# Mutating an antibody Fv against a nucleotidyltransferase domain protein

The target is a polymerase beta nucleotidyltransferase domain-containing protein from Desulfobacteraceae.

Target sequence: MPLTFGFHMDSTLNDLKQYLLRDHNTCFALIFGSHASGHARHNSDLDLALWFRDPPQGLALLDMINTLSNISQKEVDLVALNSASAFLRHQIIKEGIRFLIKDSVSYRQFREKTMIDYDIYKHLTGLHSND

Starting heavy (HC) and light (LC) chains, each numbered sequentially: VH: QVQLVQSGAEVKKPGASVKVSCKVSGYTSIGYSLHWVRQAPGKGLEWMGGFDADIGELIYAQKFQGRVTMTEDTSTDTAYMELSSLRSEDTAVYYCATSVQRAGSESLLDPWGRGTLVTVSS VL: QSALTQPPSASGSPGQSVTISCTGTSSDIGGDSDVSWYQQHPGKAPKLMIYEDSKRASGVPDRFSGSKSGNTASLTVSGLQAEDEADYYCSSWDDKDRITVFGTGTKVTVL

The predicted pose of the binder on its target:
């Protein structure tokens, strides 16, 4: 059964959303990769990108990945958007979907900053893209 | 391609209820949600409610709170909007529309159903 | 309950440009919420034309352009053609009430 946000959500993805709603450190969350494009298989990794108030590092990051993986019953690949490259942030915005937006102002600022940073990245690296 | 097929036109008397259906087909992404918008003859578009996937809540526009119920049947991929205590001013075309949850956008309704005319007359 | 304010009508001759304003508040457009624009021909469902303030939806010609500044968004239709005669609605997200709001609508007439 295909997943929908707000219509036909997988019960484990709904559990994940409820967990993140209660987690004060999470400002917003995006899904990208195969689950965002509709090409996910049963055993596909869940590509999850989060913006944190205070980004976890080291063991705290591993603990979070394990927690999210247990809740979703999937192998979670977690991107902390706070420190992600301009290229990766741009790709996630271009191809990803909104999973949870608790702070709309932070999310709009993130989108605006990402476009600025990506334009700089393209200029410095000599890449030309109509993305 | 996502397609939204709505139930046929209905004629109701004041005080009755109407339940409009919207069957979703061609869905291949987890990035869709579904909203209801109505339009009285010669009038503008009026958002009635929908599931706000950004916060995981079903939200009804305040004007319709207490009279509207939005539900789904996952076995048939069909959404329903039920409006009770109908009045003549509820005569309108009722649309379902999907909200694409693309990371780069907000407040985006595409595609739309063709609409269901509900006429409320004595 | 607030709606985004649009002029009730606008008109132009073929080949001219028309610009439709859409004015909101600090809780929607003024809070930098994305603006979408919809075109509606008589008897038809609305069709998405512009999203994210200025991006054209698939199949929408280059003569449609959108912009946003402060509390106001604008849709410009350049090179006006007979098929552009329709009703146009803006839409945005209202952060205060956490709802989708539509503009009051603008009827564009091609003279």
């Amino acid at each position: 059964m295909p997943l929908t946000f707000g219509f036909h959500m997988d019960s484990t993805l709904n559990d994940l959303k409820q967990y993140l709603l209660r987690d004060h450190n999470t400002c917003f969350a995006l899904i990208f990769g195969s689950h965002a494009s509709g090409h996910a298989r049963h055993n596909s990794d869940l590509d999850l990108a989060l913006w944190f108030r205070d980004p976890p590092q080291g063991l705290a990051l591993l603990d979070m990945i394990n927690t999210l993986s247990n809740i979703s019953q999937k192998e979670v690949d977690l991107v902390a958007l706070n420190s992600a490259s301009a290229f990766l942030r741009h790709q996630i915005i271009k191809e990803g979907i909104r999973f949870l937006i608790k702070d709309s102002v932070s999310y709009r600022q993130f989108r605006e900053k990402t476009m600025i940073d990506y334009d700089i990245y393209k200029h410095l690296t000599g890449l030309h893209s109509n993305d | 391609q996502v397609q939204l097929v709505q139930s046929g036109a209905e004629v109701k008397k004041p005080g009755a209820s109407v339940k409009v259906s919207c069957k979703v087909s061609g869905y291949t992404s987890i990035g869709y949600s579904l909203h209801w918008v109505r339009q009285a003859p010669g009038k503008g578009l009026e958002w009635m409610g929908g599931f706000d996937a950004d916060i995981g809540e079903l939200i009804y526009a305040q004007k319709f709170q207490g009279r509207v119920t939005m539900t789904e049947d996952t076995s048939t991929d069909t959404a329903y909007m039920e409006l009770s205590s109908l009045r003549s001013e509820d005569t309108a075309v009722y649309y379902c529309a999907t909200s694409v949850q693309r990371a780069g956008s907000e407040s985006l309704l595409d595609p739309w159903g063709r609409g269901t005319l509900v006429t409320v007359s004595s | 309950q607030s709606a985004l304010t649009q002029p009730p009508s606008a008109s132009g001759s073929p080949g001219q440009s028309v610009t439709i304003s859409c004015t909101g508040t600090s809780s929607d457009i003024g809070g930098d919420s994305d603006v979408s624009w919809y075109q509606q021909h008589p008897g038809k469902a609305p069709k998405l034309m512009i999203y994210e303030d200025s991006k054209r939806a698939s199949g929408v010609p280059d003569r449609f352009s959108g912009s946003k500044s402060g509390n106001t968004a604008s849709l410009t239709v350049s090179g006006l053609q007979a098929e552009d005669e329709a009703d146009y609605y803006c839409s945005s997200w209202d952060d205060k009430d956490r709802i989708t709001v539509f503009g009051t609508g603008t009827k564009v007439t091609v003279l």

All structures and effects on binding described here are computed, not measured.

1. The first candidate is HC Ala103Asp/LC Gly31Tyr. The alanine nestles among target Leu30, Ile93, Gly96 and Ile97, with backbone hydrogen bonds to Gly96 and Tyr107; the glycine backbone bonds to target Arg108. Predicted binding is far weaker than for the starting design, which remains the baseline. No reliable pose emerges. Burying a charge in a nonpolar pocket is a plausible cause, though the two mutations cannot be separated.

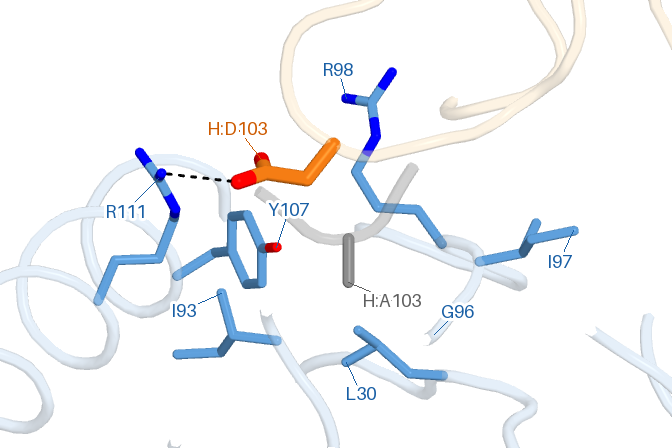
HC Ala103Asp, with the old side chain gray, the new one orange, and target residues including Leu30, Ile93 and Ile97 blue. Only one of the repeated predictions is pictured each time, with dashes for its possible hydrogen bonds; the text follows the consensus of the predictions, so the two can differ.

2. HC Gly31Asn/HC Glu106Tyr replaces a glycine that grazes target Ile97 and a glutamate salt-bridged to target Arg108 and Arg111. The candidate scores above the baseline and replaces it. HC Asn31 touches target Met9 and hydrogen-bonds to Lys17 and the Arg98 backbone, while HC Tyr106 lies against target Arg98. These gains apparently outweigh the lost salt bridges and some loosening around HC Ala103.

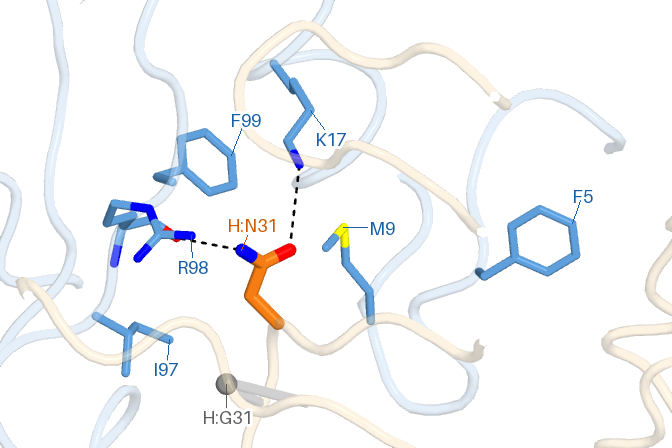
HC Gly31Asn with target Met9, Lys17, Ile97 and Arg98.

3. HC Ala53Val enlarges a residue whose backbone bonds to target Lys17. The mutation is predicted to be harmless but brings no gain, and is not kept. Valine retains the bond and reaches target Phe99, but HC Asn31 loses its own bond to that lysine, perhaps offsetting the added packing.

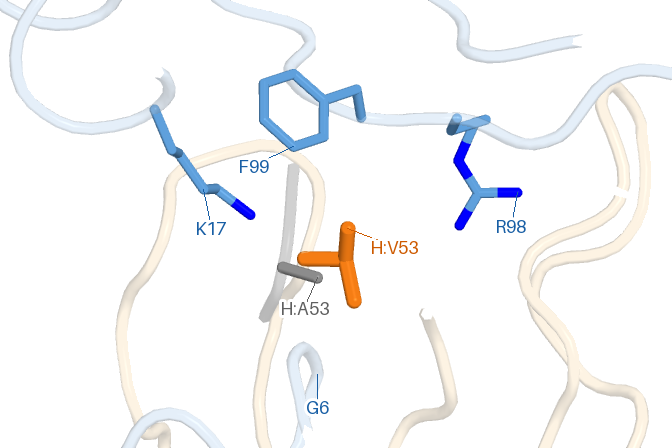
HC Ala53Val with target Lys17 and Phe99.

4. In HC Gly56Asp/LC Asp32Tyr, the glycine only brushes target Leu3, and the LC aspartate sits near the like charge of target Glu112. The pair comes out ahead in the prediction and becomes the baseline. HC Asp56 forms a salt bridge with target Lys17, bonds to Gln18 and touches Leu21, although HC Asn31 releases the lysine. LC Tyr32 rests on target Arg108. New polar contacts, relief of repulsion, or both may be responsible.

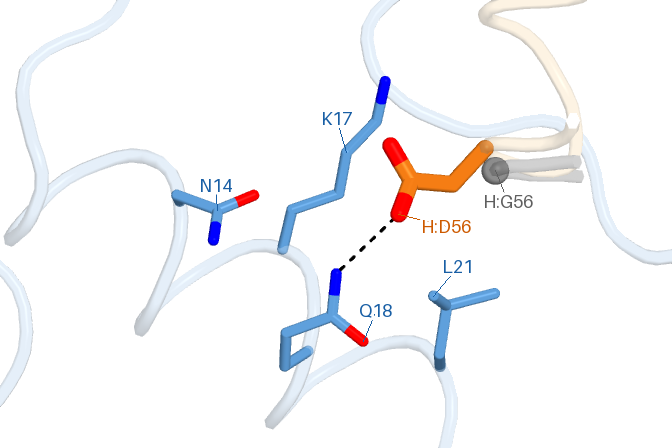
HC Gly56Asp with target Lys17, Gln18 and Leu21.

5. HC Tyr32Phe/LC Tyr32Arg changes tyrosines that contact target Phe7 and Arg108, respectively. Predicted binding is about the same, and the baseline stands. The phenylalanine still meets target Phe7, suggesting that the hydroxyl is dispensable. The arginine exchanges the old packing for a salt bridge to target Glu112, possibly an even trade.

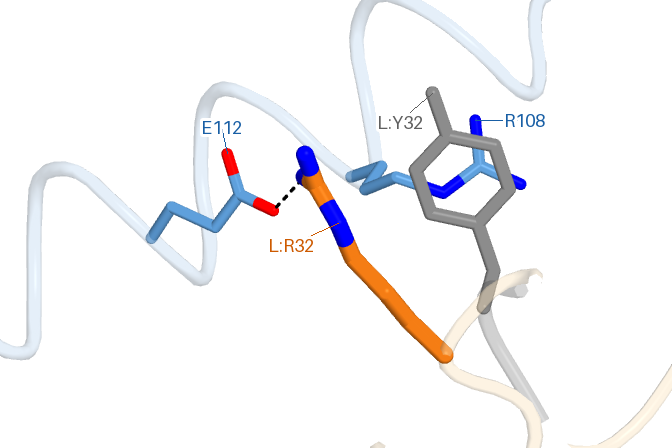
LC Tyr32Arg with target Arg108 and Glu112, the old binder overlaid on the new pose.

6. HC Tyr106Glu removes the ring lying against target Arg98 and restores the starting residue. This candidate is a poorer predicted binder, so tyrosine stays. Glutamate recovers a salt bridge to target Arg111 but gives up the Arg98 contact. Made alone, the reversal suggests that packing matters more here than charge pairing.

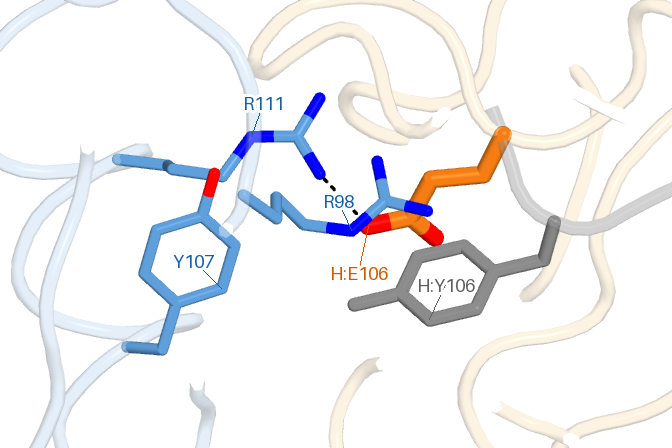
HC Tyr106Glu with target Arg98, Tyr107 and Arg111.

7. HC Ser105Ala takes the hydroxyl from a residue that bonds to target Arg98 through its backbone. The mutation is predicted to be harmful and is dropped. The backbone bond survives, so the contacts do not explain the result; serine may help to shape the CDR-H3 loop.

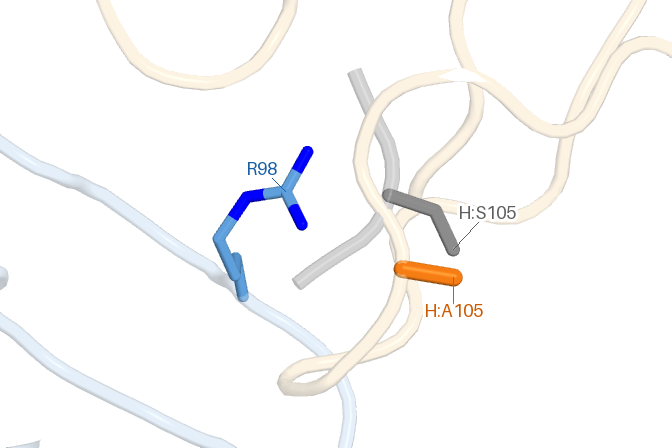
HC Ser105Ala with target Arg98.

8. HC Ser29Asp/HC Ser105Thr alters the same CDR-H3 serine and one in CDR-H1 that skims target His8, His35, Ala36, Gly38 and Ile97. The candidate scores below the baseline and is set aside. Threonine keeps the backbone bond to target Arg98, while aspartate skims only His8. HC Val24, Leu34 and Ala79 all lose contact with target Phe7, a likely cost that either mutation could cause.

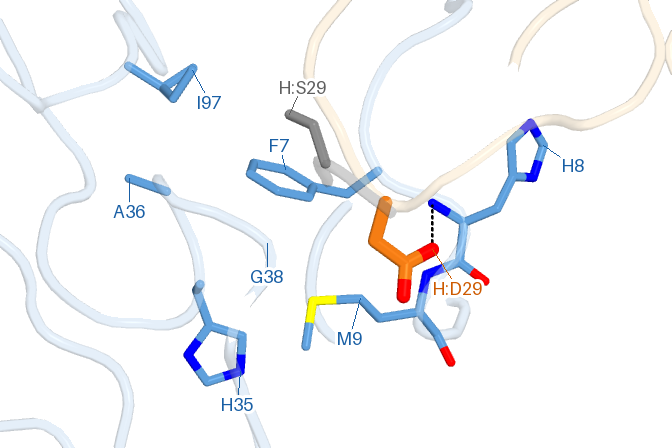
HC Ser29Asp with target Phe7, His8, His35 and Ala36.

9. HC Tyr32Pro/HC Tyr106Pro replaces rings resting on target Phe7 and Arg98, respectively. The prediction is essentially level, and neither proline is adopted. HC Pro32 meets target Gly6 and Met9, and HC Pro106 still lies against target Arg98, so that contact need not be aromatic. New contacts from HC Asn31 to target Lys17 and Phe99 may balance the loss of other contacts with Arg98.

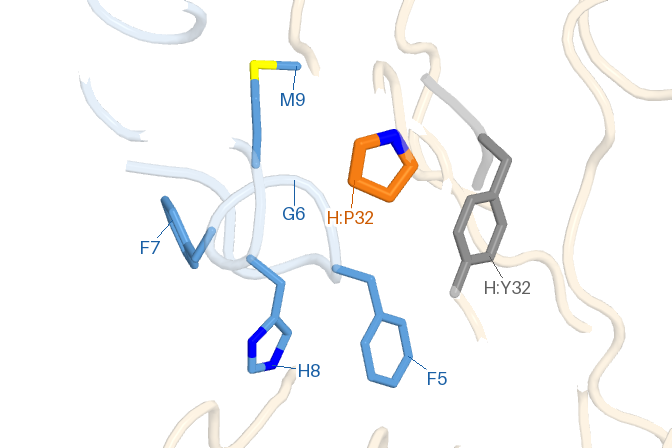
HC Tyr32Pro with target Gly6, Phe7 and Met9.

10. HC Leu34Val shortens a side chain that touches target Phe7. Predicted binding hardly changes, and the baseline keeps leucine. Valine makes no lasting target contact, while HC Leu58 and Ala79 lose touch with target Phe5 and Phe7, respectively. This hydrophobic patch seems to tolerate some thinning.

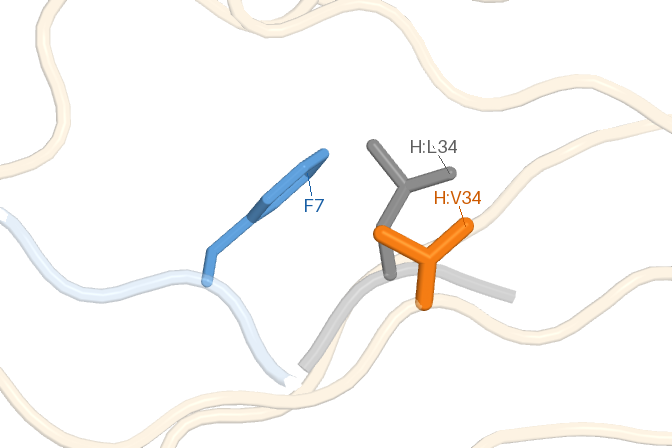
HC Leu34Val with target Phe7.

11. HC Arg102Ile/HC Gly104Arg changes an arginine whose backbone bonds to target Arg98 and a glycine in faint contact with target Arg98 and Arg111. The candidate comes out far behind in the prediction and is discarded. The pose shifts: HC Ile102 meets target Phe7, Ile97 and Phe99, while HC Arg104 touches target Glu95 and bonds to Arg98 and the Lys94 backbone. Several established contacts with target Phe5 and Phe7 vanish, so the new arrangement probably fits less well overall.

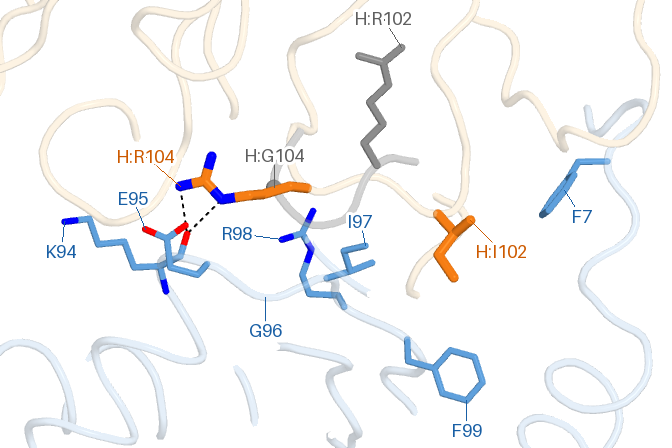
HC Arg102Ile/HC Gly104Arg with target Phe7, Lys94, Glu95 and Arg98, the old binder overlaid on the new pose.

12. HC Gly104Glu puts an acid in place of that same glycine near target Arg98 and Arg111. Predicted binding is stronger, and the mutation joins the baseline. Glutamate lies along target Ile93 and forms a salt bridge with Lys94, while HC Asn31 engages target Lys17 and Phe99. A nonpolar stem ending in a negative charge appears to suit the adjacent isoleucine and lysine.

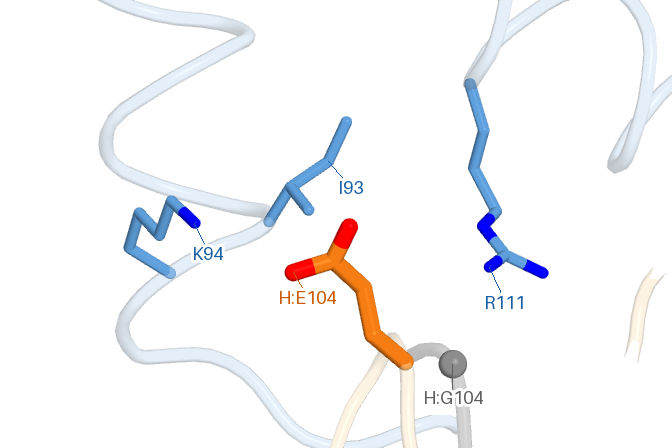
HC Gly104Glu with target Ile93, Lys94 and Arg111.

13. HC Tyr27Arg/HC Glu104Gln replaces a tyrosine on target His8 and neutralizes the glutamate paired with target Lys94. The candidate scores about even with the baseline, which is retained. Glutamine keeps the target Ile93 contact without the salt bridge, and arginine touches both target Phe7 and His8. Either packing supplies much of the benefit at HC 104, or the arginine compensates for the lost bridge.

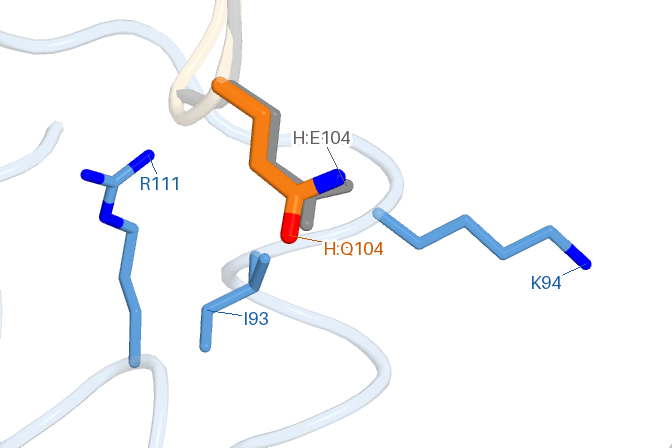
HC Glu104Gln with target Ile93, Lys94 and Arg111.

14. HC Asp54His/HC Asp56Val removes two CDR-H2 acids. The first forms a salt bridge with target Arg98 and pairs backbones with Ile101; the second at this stage contacts target Gln18 and Leu21. The result is a poorer predicted binder, and both aspartates stay. Histidine preserves the packing and backbone bond but offers target Arg98 a hydrogen bond in place of the bridge. Valine contacts target Leu3 instead of the former partners. Either loss of polar pairing could explain the decline.

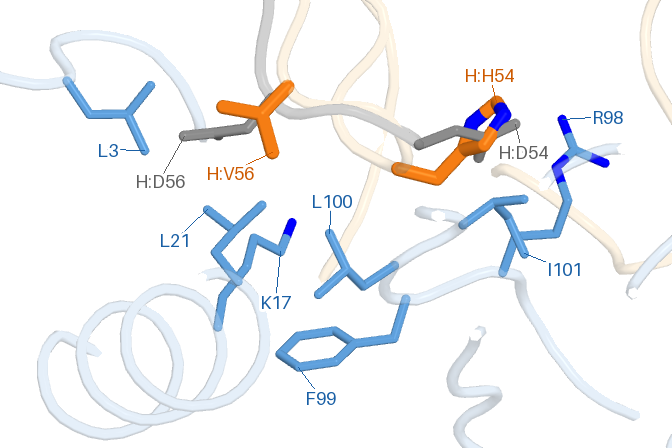
HC Asp54His/HC Asp56Val with target Leu3, Leu21, Arg98 and Ile101.

15. LC Tyr32Gln exchanges the ring on target Arg108 for an amide. The mutation is predicted to be neutral and is not carried forward. Glutamine maintains that contact and adds a hydrogen bond to target Arg111. As with arginine earlier, the position appears to accept quite different side chains.

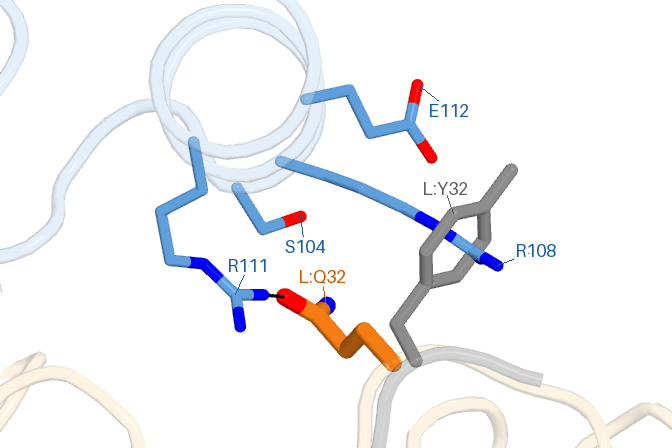
LC Tyr32Gln with target Arg108, Arg111 and Glu112.

16. HC Asn31Gly/HC Ser105Gly strips away two side chains. The asparagine engages target Lys17, Phe99 and the Arg98 backbone, and the serine backbone also bonds to Arg98. Predicted binding is weaker, so the baseline holds. HC Gly31 merely grazes target Ile97, while HC Gly105 keeps its backbone bond. The lost asparagine contacts are a plausible cause, but replacing the serine alone with alanine is also unfavorable, so either mutation may contribute.

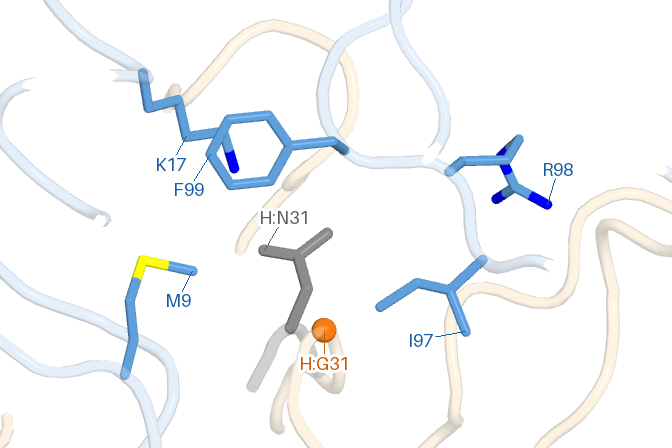
HC Asn31Gly with target Lys17, Ile97, Arg98 and Phe99.

The best design overall is candidate 12, which carries HC Gly31Asn/HC Gly56Asp/HC Gly104Glu/HC Glu106Tyr/LC Asp32Tyr. It is a far better predicted binder than the starting design, and its interface is modelled with confidence.

Final sequences: VH: QVQLVQSGAEVKKPGASVKVSCKVSGYTSINYSLHWVRQAPGKGLEWMGGFDADIDELIYAQKFQGRVTMTEDTSTDTAYMELSSLRSEDTAVYYCATSVQRAESYSLLDPWGRGTLVTVSS VL: QSALTQPPSASGSPGQSVTISCTGTSSDIGGYSDVSWYQQHPGKAPKLMIYEDSKRASGVPDRFSGSKSGNTASLTVSGLQAEDEADYYCSSWDDKDRITVFGTGTKVTVL

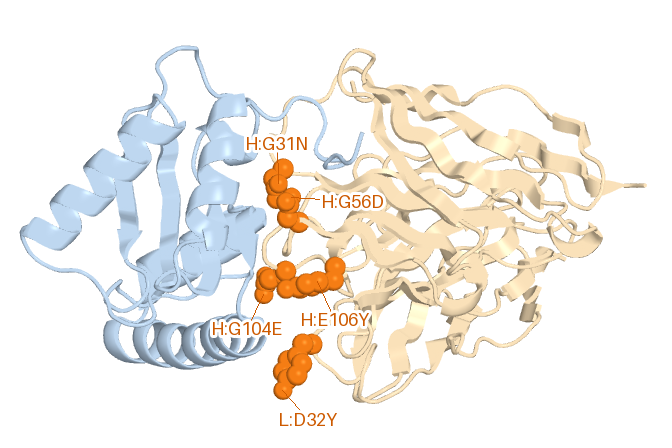
The final complex, with the target pale blue, the binder pale orange, and side chains that differ from the start as orange spheres.

The predictions favor an interface carried mainly by the heavy chain and centered on the target strand around Arg98. HC Asn31, Asp54, Gln101 and Ala103 hydrogen-bond to the target backbone from Gly96 to Ile101. Target Arg98 itself is well served by an acid at HC 54 and a packing side chain, such as tyrosine, at HC 106. On the flanks, the favored designs have aspartate at HC 56 near target Lys17 and Gln18, and glutamate or perhaps glutamine at HC 104 against target Ile93. Serine is preferred at HC 105, for reasons the contacts leave open.

A second patch, including HC Val24, Tyr32, Phe51 and Ala79, supplies nonpolar and aromatic surfaces for target Phe5 and Phe7 and allows some variation. LC 32 is also permissive, accepting neutral or basic residues near target Glu112.

The predictions disfavor giving up the packing at HC 106 for a salt bridge. On the less certain evidence of paired mutations, they also argue against putting charge into the HC Ala103 pocket, removing both CDR-H2 aspartates, and combining isoleucine at HC 102 with arginine at HC 104.